User: The target is a small heat shock protein (SHSP) domain-containing protein from Pentapetalae: MGGQDSADNPGVRPAVVLTGTAKQGSYGPPIGLIDVGVSHSAYLFRVALPGIRNNQSNLKCGIQRDGRVHIQGVVPDELGLLKGSSTVYQMKLQQRSPPGPFTISFNLPGPVDPRLFSPIFQADGILEVVVMRHRTPSPPIDSVVPPL

The starting design is a 72-residue minibinder: EYFEMYFYETPDGKRRMLRVRRVEENGRRRPLEIRVYELEPDGKRYIPLDYTEEEARELLRALERRMRELFQ

Predicted structure:
């Protein structure tokens, strides 16, 4: 019997079966999970922003010289609908991030030169940024090395 | 000093980024440095676009207003 829709039985939850590595996923929305990597000259960070559409003024990323990163965006409100390529579907289960504005803030391990960064925002919703580390103009100790 | 990136999409579906740098030197605020880029169709690289300084400032103002509206 096909009475599995939660709208018809308010106390019935749709069954979702997770196997393998899917069982080891984190709880909560997938937005805002962050990887940070360090090399000699640069930081790389990745921010998970699945479902964020490329529309005007939807996403802002600010990077301060001291390494603070602030991301601001909006999860669009789908109004209970899912839009396919040629058909609009009524949403029966929503486990993705709720609509509305969000912020994500974190610190890179150290200061950066924000003039020197390379962002990539892939269609899969991962924002990847490589930003060069700020070499503090050598503490005067660089002056123990040949250049002044 | 700091940089901000605004990611946006044109009405015809082009994915773009505006980058703004704010600097103060010798007690003076320098004019904003604004560059505009378009993401190549393969999604791998942002390519600079030729915007005049005035066009870039107008674009920044529009993006800032839109962001404020979305957060109100």
């Amino acid at each position: 019997m096909g009475g599995q829709d939660s709208a018809d039985n308010p106390g019935v939850r749709p069954a979702v079966v997770l196997t393998g590595t899917a069982k080891q996923g984190s709880y909560g929305p997938p937005i805002g999970l962050i990887d940070v990597g360090v090399s000699h000259s640069a930081y790389l960070f990745r921010v998970a922003l699945p479902g964020i559409r490329n529309n005007q003024s939807n996403l802002k990323c600010g990077i301060q010289r001291d390494g603070r990163v602030h991301i601001q965006g909006v999860v669009p409100d789908e109004l209970g609908l899912l839009k396919g390529s040629s058909t609009v579907y009524q949403m029966k289960l929503q486990q993705r991030s709720p609509p509305g504005p969000f912020t994500i803030s974190f610190n890179l391990p150290g200061p950066v030169d924000p003039r020197l960064f390379s962002p990539i925002f892939q269609a899969d919703g991962i924002l990847e940024v490589v930003v060069m580390r700020h070499r503090t103009p050598s503490p005067p100790i660089d002056s123990v090395v040949p250049p002044l | 000093e700091y940089f901000e990136m605004y990611f946006y999409e044109t009405p015809d579906g082009k994915r773009r980024m505006l980058r703004v740098r704010r600097v103060e030197e010798n007690g003076r605020r320098r004019p904003l440095e604004i560059r505009v880029y378009e993401l190549e169709p393969d999604g791998k690289r942002y390519i600079p676009l030729d915007y005049t300084e005035e066009e870039a400032r107008e674009l920044l103002r529009a993006l800032e207003r839109r962001m404020r509206e979305l957060f109100q």

Where do they meet?

Advisor: The binder's first strand pairs with a target strand: its F3, M5 and F7 form backbone hydrogen bonds with target I63, C61 and L59. Their side chains reach a largely hydrophobic patch including target P114, F117, P119 and F121, while the binder's helix lies against target L59, V74 and P101. All structures here are computed, so every binding effect is a prediction, not a measurement.

User: Trial 1 is F7->L/R66->L. Binder F7 rests against target L59, P119, F121 and L127, while helix residue R66 grazes target S57. How is the interaction altered?

Advisor: It is predicted to be greatly diminished, and the starting design remains the running best. No reliable pose emerges. Leucine may fill the patch less well than the aromatic ring, but the two mutations cannot be separated.

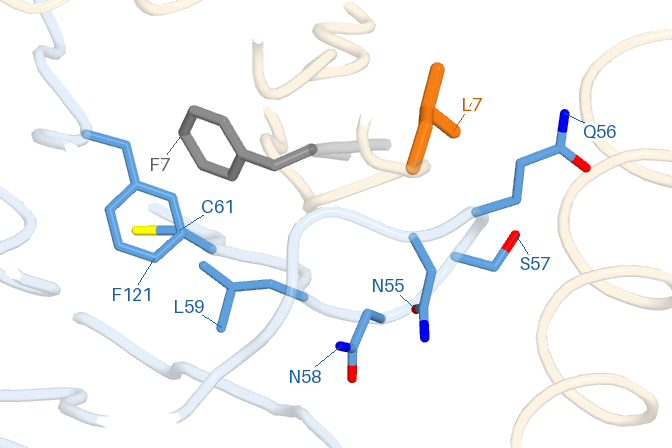
F7->L, overlaid on the earlier pose, with the old side chain gray, the new one orange and target residues including L59, C61 and F121 blue. In every panel, a dashed line is a polar contact in that particular model; the description keeps to bonds found in a majority of the models.

User: Trial 2 is R15->T, in the second strand, where arginine only brushes target N54. How does affinity change?

Advisor: Predicted affinity is probably unchanged, and the mutation is not kept. Threonine makes no lasting target contact, suggesting that this position is peripheral.

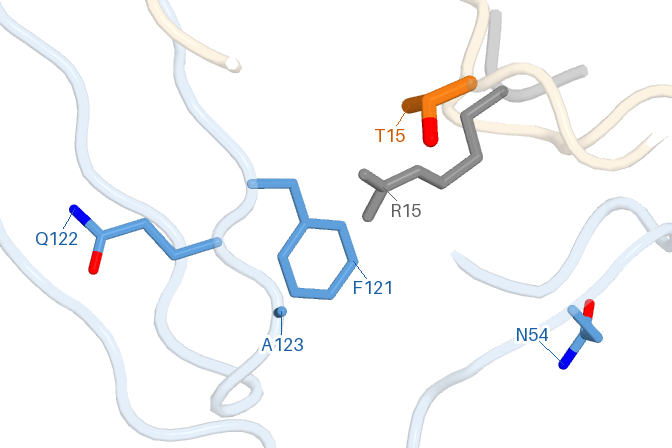
R15->T with target N54, F121, Q122 and A123.

User: Trial 3 is M5->E/R21->E. Binder M5 touches target C61, F117 and P119, and second-strand R21 sits near the similarly charged target R115. Is the binder stickier?

Advisor: No, it is modelled as less sticky, so both are dropped. E5 keeps its backbone bond and target F117 but loses the other packing, E21 finds no steady partner, and the pose shifts. A charge in the hydrophobic patch plausibly costs more than removing the repulsion gains.

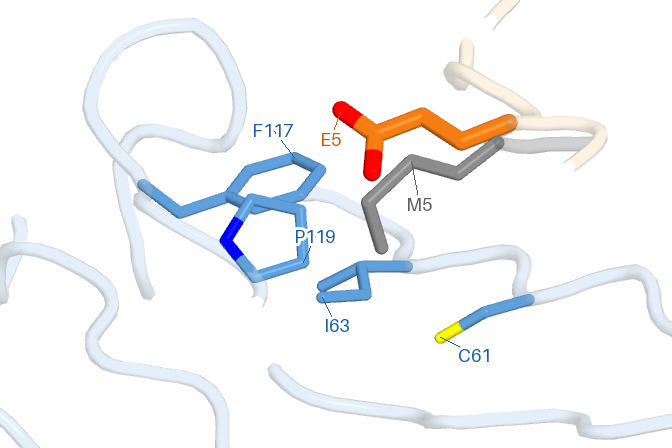
M5->E with target C61, I63, F117 and P119.

User: Trial 4 is M67->L, in the helix, where methionine leans on target L59. Which binds more strongly, this or the running best?

Advisor: Neither; the predictions look equivalent, and M67 stays. Leucine meets target N58, K60 and Q72 instead, apparently an even trade.

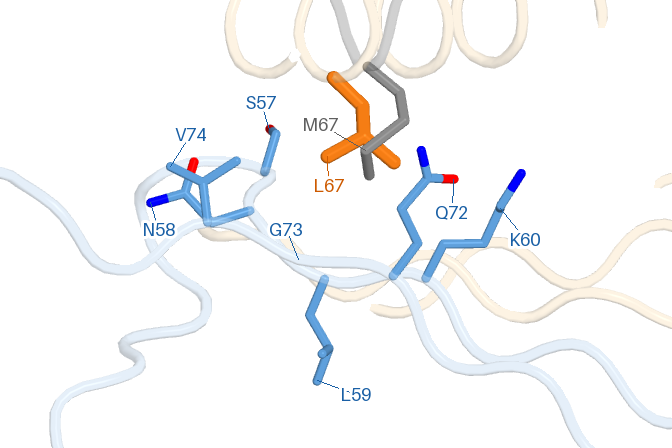
M67->L with target N58, L59, K60 and Q72.

User: Trial 5 is F3->A. The binder's ring lies against target P114, R115 and F117. Tighter or looser?

Advisor: Tighter, by prediction, and this becomes the running best. A3 retains the backbone bond to target I63 and still touches P114 and F117. Binder R21 now hydrogen bonds to the backbone of target R115. The ring may have been crowding this target loop.

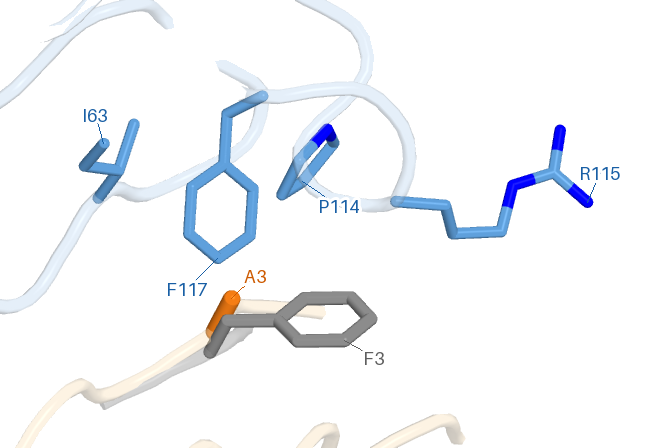
F3->A with target I63, P114, R115 and F117.

User: Trial 6 is E9->L, in the first strand, where glutamate skims target N54 and N55. What happens to the interaction?

Advisor: The computed interaction is essentially unaltered, so E9 stays. Leucine settles against target N55, but that polar loop probably offers a hydrophobic side chain little reward.

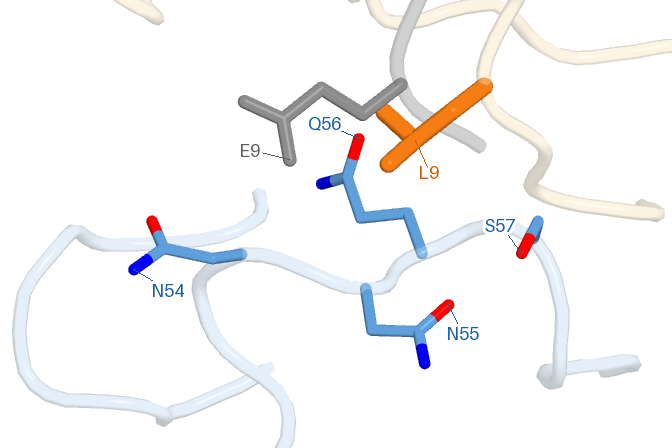
E9->L with target N54, N55, Q56 and S57.

User: Trial 7 is Y6->F/Y8->V/Y46->F. Binder Y6 lies along target K60, Y8 grazes target N54 and N55, and fourth-strand Y46 grazes target P119. How does affinity respond?

Advisor: Predicted affinity probably falls, and none is kept. F6 still meets target K60, V8 brushes target S57, and F46 stays near target P119. Elsewhere, binder R21 loses its hydrogen bond and M67 leaves target L59. The cost may be indirect, and no single mutation can be blamed.

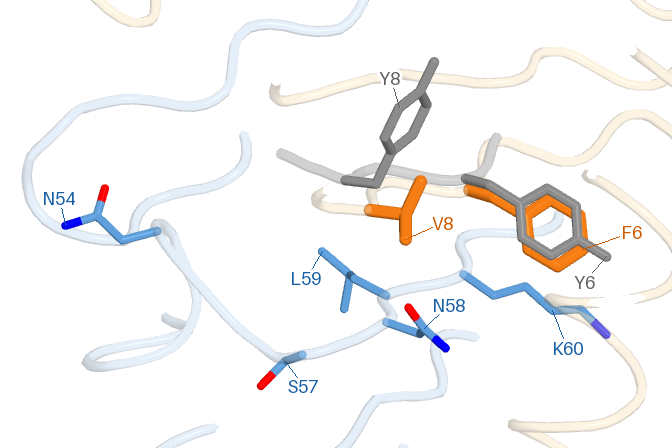
Y6->F/Y8->V with target N54, S57 and K60.

User: Trial 8 is Y2->F/A3->G/F71->Q. Binder Y2 touches target Q64, A3 touches target P114 and F117, and helix residue F71 covers target Q72, G73 and P101 through T103. Is this stickier?

Advisor: No, about equally sticky in the model, so the running best stands. F2 only brushes target I63 and P114, and G3 keeps just its backbone bond. Q71 hydrogen bonds to the backbone of target G73, while binder M5 gains target V129, perhaps offsetting the lost packing.

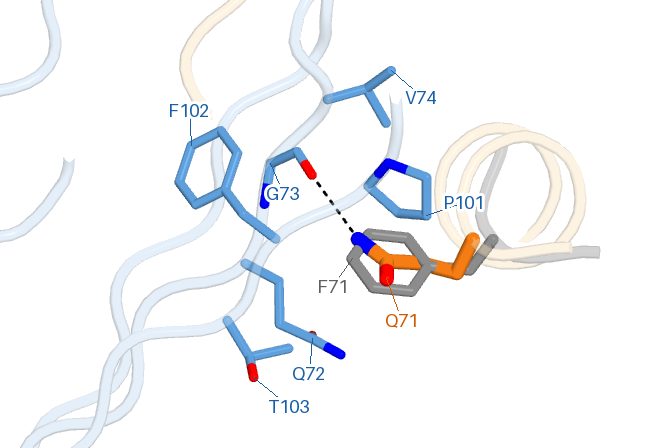
F71->Q with target Q72, G73, V74 and P101.

User: Trial 9 is F7->L/R15->L. Binder F7 contacts target L59, P119 and L127, while R15 just reaches target N54 and F121. How does it rank against the running best?

Advisor: The running best is predicted to bind more strongly and is retained. L7 keeps its backbone bond but contacts only target L59, and L15 has no steady partner. Since position 15 tolerates threonine and both L7 variants fare worse, losing the ring's reach is the likelier cause.

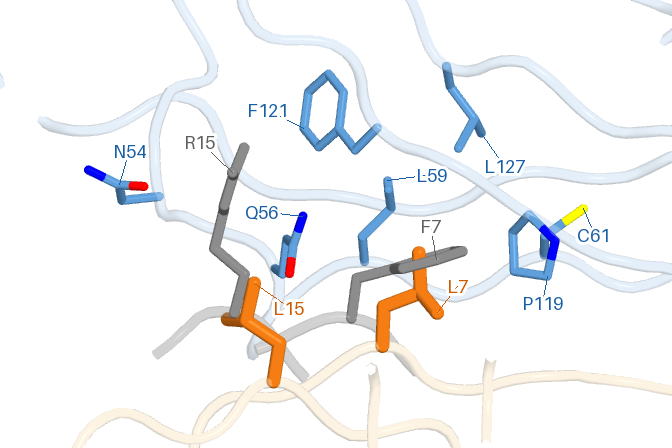
F7->L/R15->L with target N54, L59, P119, F121 and L127.

User: Trial 10 is M5->Y/L70->V. Binder M5 sits among target C61, I63, F117 and P119, and helix residue L70 meets target V74. Tighter or looser?

Advisor: Tighter in the prediction, and both carry forward. Y5 keeps the strand pairing and the target F117 contact, adding hydrogen bonds to the backbones of target P114 and R115. V70 still meets target V74. Tyrosine plausibly suits a hydrophobic patch rimmed by exposed backbone, though its effect is not isolated.

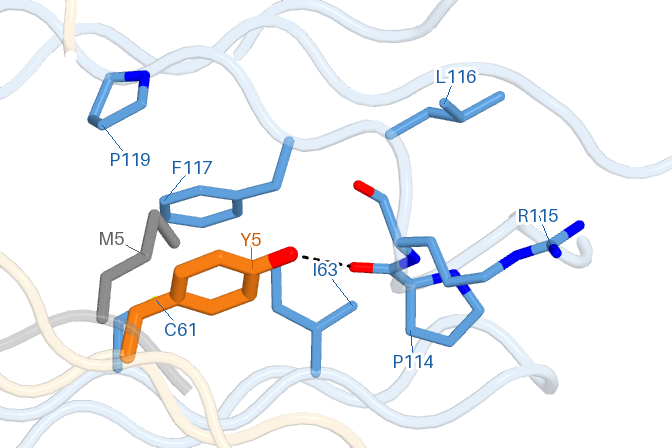
M5->Y with target C61, P114, R115 and F117.

User: Trial 11 is Y2->F/R21->L/M67->R. Binder Y2 touches target G62, I63 and Q64, R21 presses against target R115, and M67 touches target N58 and L59. How is the interaction affected?

Advisor: It is predicted to be enhanced, and all three join the running best. F2 retains target Q64, and L21 touches target R115 without charge repulsion. R67 hydrogen bonds to target Q72 and the N58 backbone, despite lying against the positive K60. Either the relieved repulsion or the new bonds could contribute.

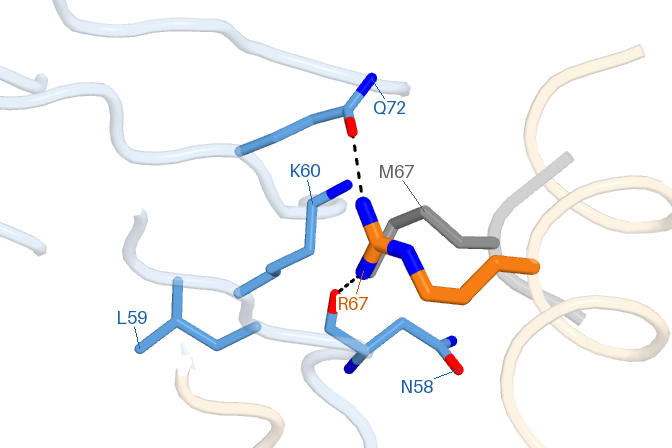
M67->R with target N58, L59, K60 and Q72.

User: Trial 12 is F2->I/E4->P/Y46->F. Binder F2 touches target Q64, first-strand E4 forms a salt bridge with target K60, and Y46 rests on target P119. What happens to affinity?

Advisor: It is expected to drop sharply, and all three are discarded. There is no dependable pose to inspect. Proline is the chief suspect, since it removes the charge and fits poorly within a paired strand.

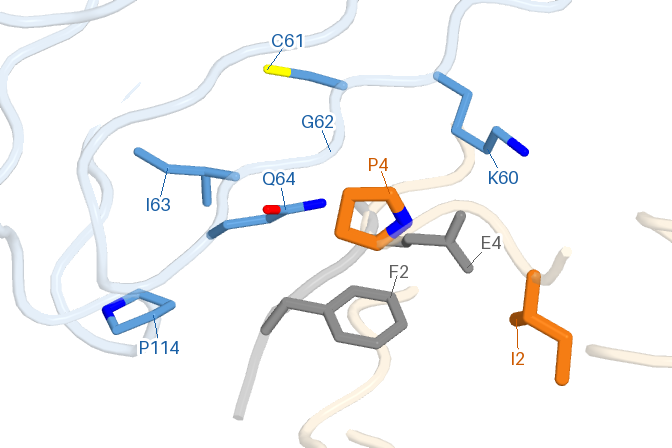
E4->P/F2->I, overlaid on the earlier pose, with target K60, I63 and Q64.

User: Trial 13 is R67->M/V70->L. Binder R67 bonds to target N58 and Q72, and V70 touches target N58 and V74. Does reverting them make the binder stickier?

Advisor: No, it is computed to be about equally sticky, so R67 and V70 stay. M67 lies against target N58 and L59, and L70 keeps valine's partners. Arginine's hydrogen bonds therefore seem replaceable here.

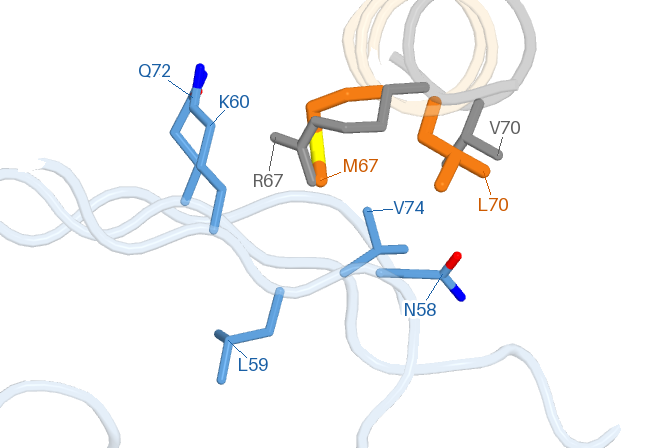
R67->M/V70->L with target N58, L59, Q72 and V74.

User: Trial 14 is Y5->Q/F71->V. Binder Y5 touches target I63 and F117 and bonds to the P114 backbone. Binder F71 covers target Q72, G73, V74 and P101. Which is stronger, variant or running best?

Advisor: The running best, by a wide predicted margin, so it stays. Q5 touches target F117 and P119 but lacks the P114 bond, and V71 reaches only target P101. Losing both rings probably thins the packing at two sites. The earlier tolerance of Q71 points tentatively toward position 5.

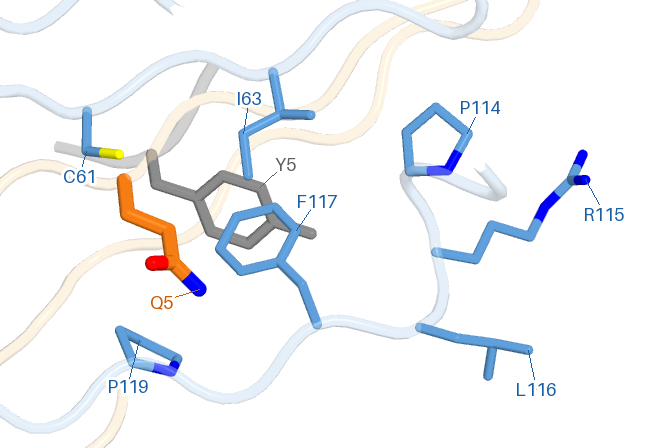
Y5->Q with target I63, P114, F117 and P119.

User: Trial 15 is A3->V/Y5->M/V70->L. Binder A3 touches target P114, Y5 engages target I63, P114 and F117, and V70 meets target N58 and V74. Tighter or looser?

Advisor: Looser, as modelled, and none is kept. V3 adds packing against target I63 and F117, M5 fills the patch without tyrosine's side-chain hydrogen bond, and L70 only grazes target N58. Binder F7 loses target F117 and F121. The missing bond or extra bulk at position 3 may be responsible.

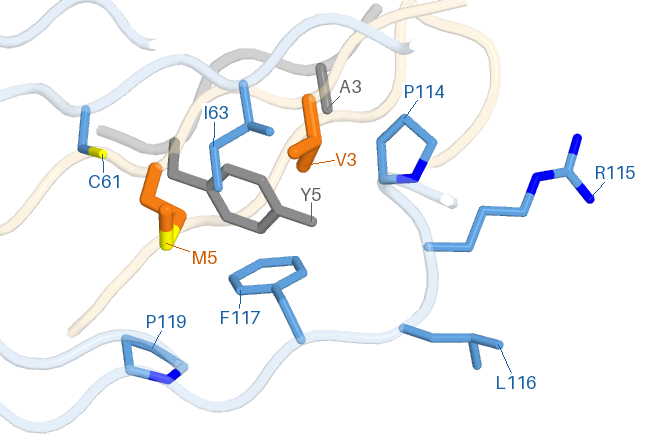
Y5->M/A3->V with target C61, I63, P114 and F117.

User: Trial 16 is A3->V/R67->M. Binder A3 rests on target P114, and R67 bonds to target N58 and Q72. How does the interaction change?

Advisor: It is predicted to be greatly diminished, and neither is kept. V3 adds target F117, while M67 touches only target N58. Binder Y5 switches its hydrogen bond from target P114 to F117, and binder E1 loses its backbone bond with target R65. Valine may displace the strand's end, although the contacts do not fully explain so large a drop.

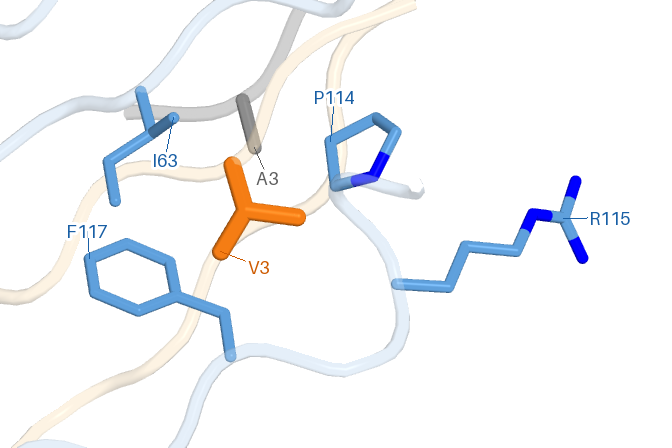
A3->V with target I63, P114, R115 and F117.

User: Which design comes out best overall?

Advisor: The one from trial 11, carrying Y2->F/F3->A/M5->Y/R21->L/M67->R/L70->V. It is predicted to bind far better than the start, with a confidently modelled interface.

Its sequence is: EFAEYYFYETPDGKRRMLRVLRVEENGRRRPLEIRVYELEPDGKRYIPLDYTEEEARELLRALERRRREVFQ

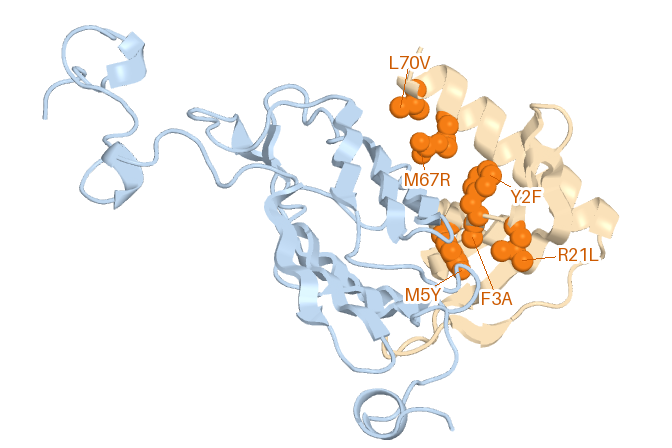
The final complex, with the target pale blue, the binder pale orange and the side chains that differ from the start as orange spheres.

User: What does this target want from a binder?

Advisor: The predictions favor a strand paired with target L59, C61 and I63. At binder position 3 they favor a small alanine beside target P114, the only gain traced to a single mutation. Combined mutations point to tyrosine at 5, packing against target F117 while bonding to the loop backbone, and phenylalanine at 7, spanning target L59, P119 and F121.

Around that core, the favored design pairs E4 with target K60, places uncharged L21 beside target R115, and lays F71 over target V74 and P101. The helix appears more permissive, accepting methionine, leucine or arginine at 67 and leucine or valine at 70 in at least some combinations.

The predictions argue against proline in the pairing strand, bulky or branched residues at 3, glutamate or glutamine at 5, and leucine at 7, though most of those warnings come from mutations made together.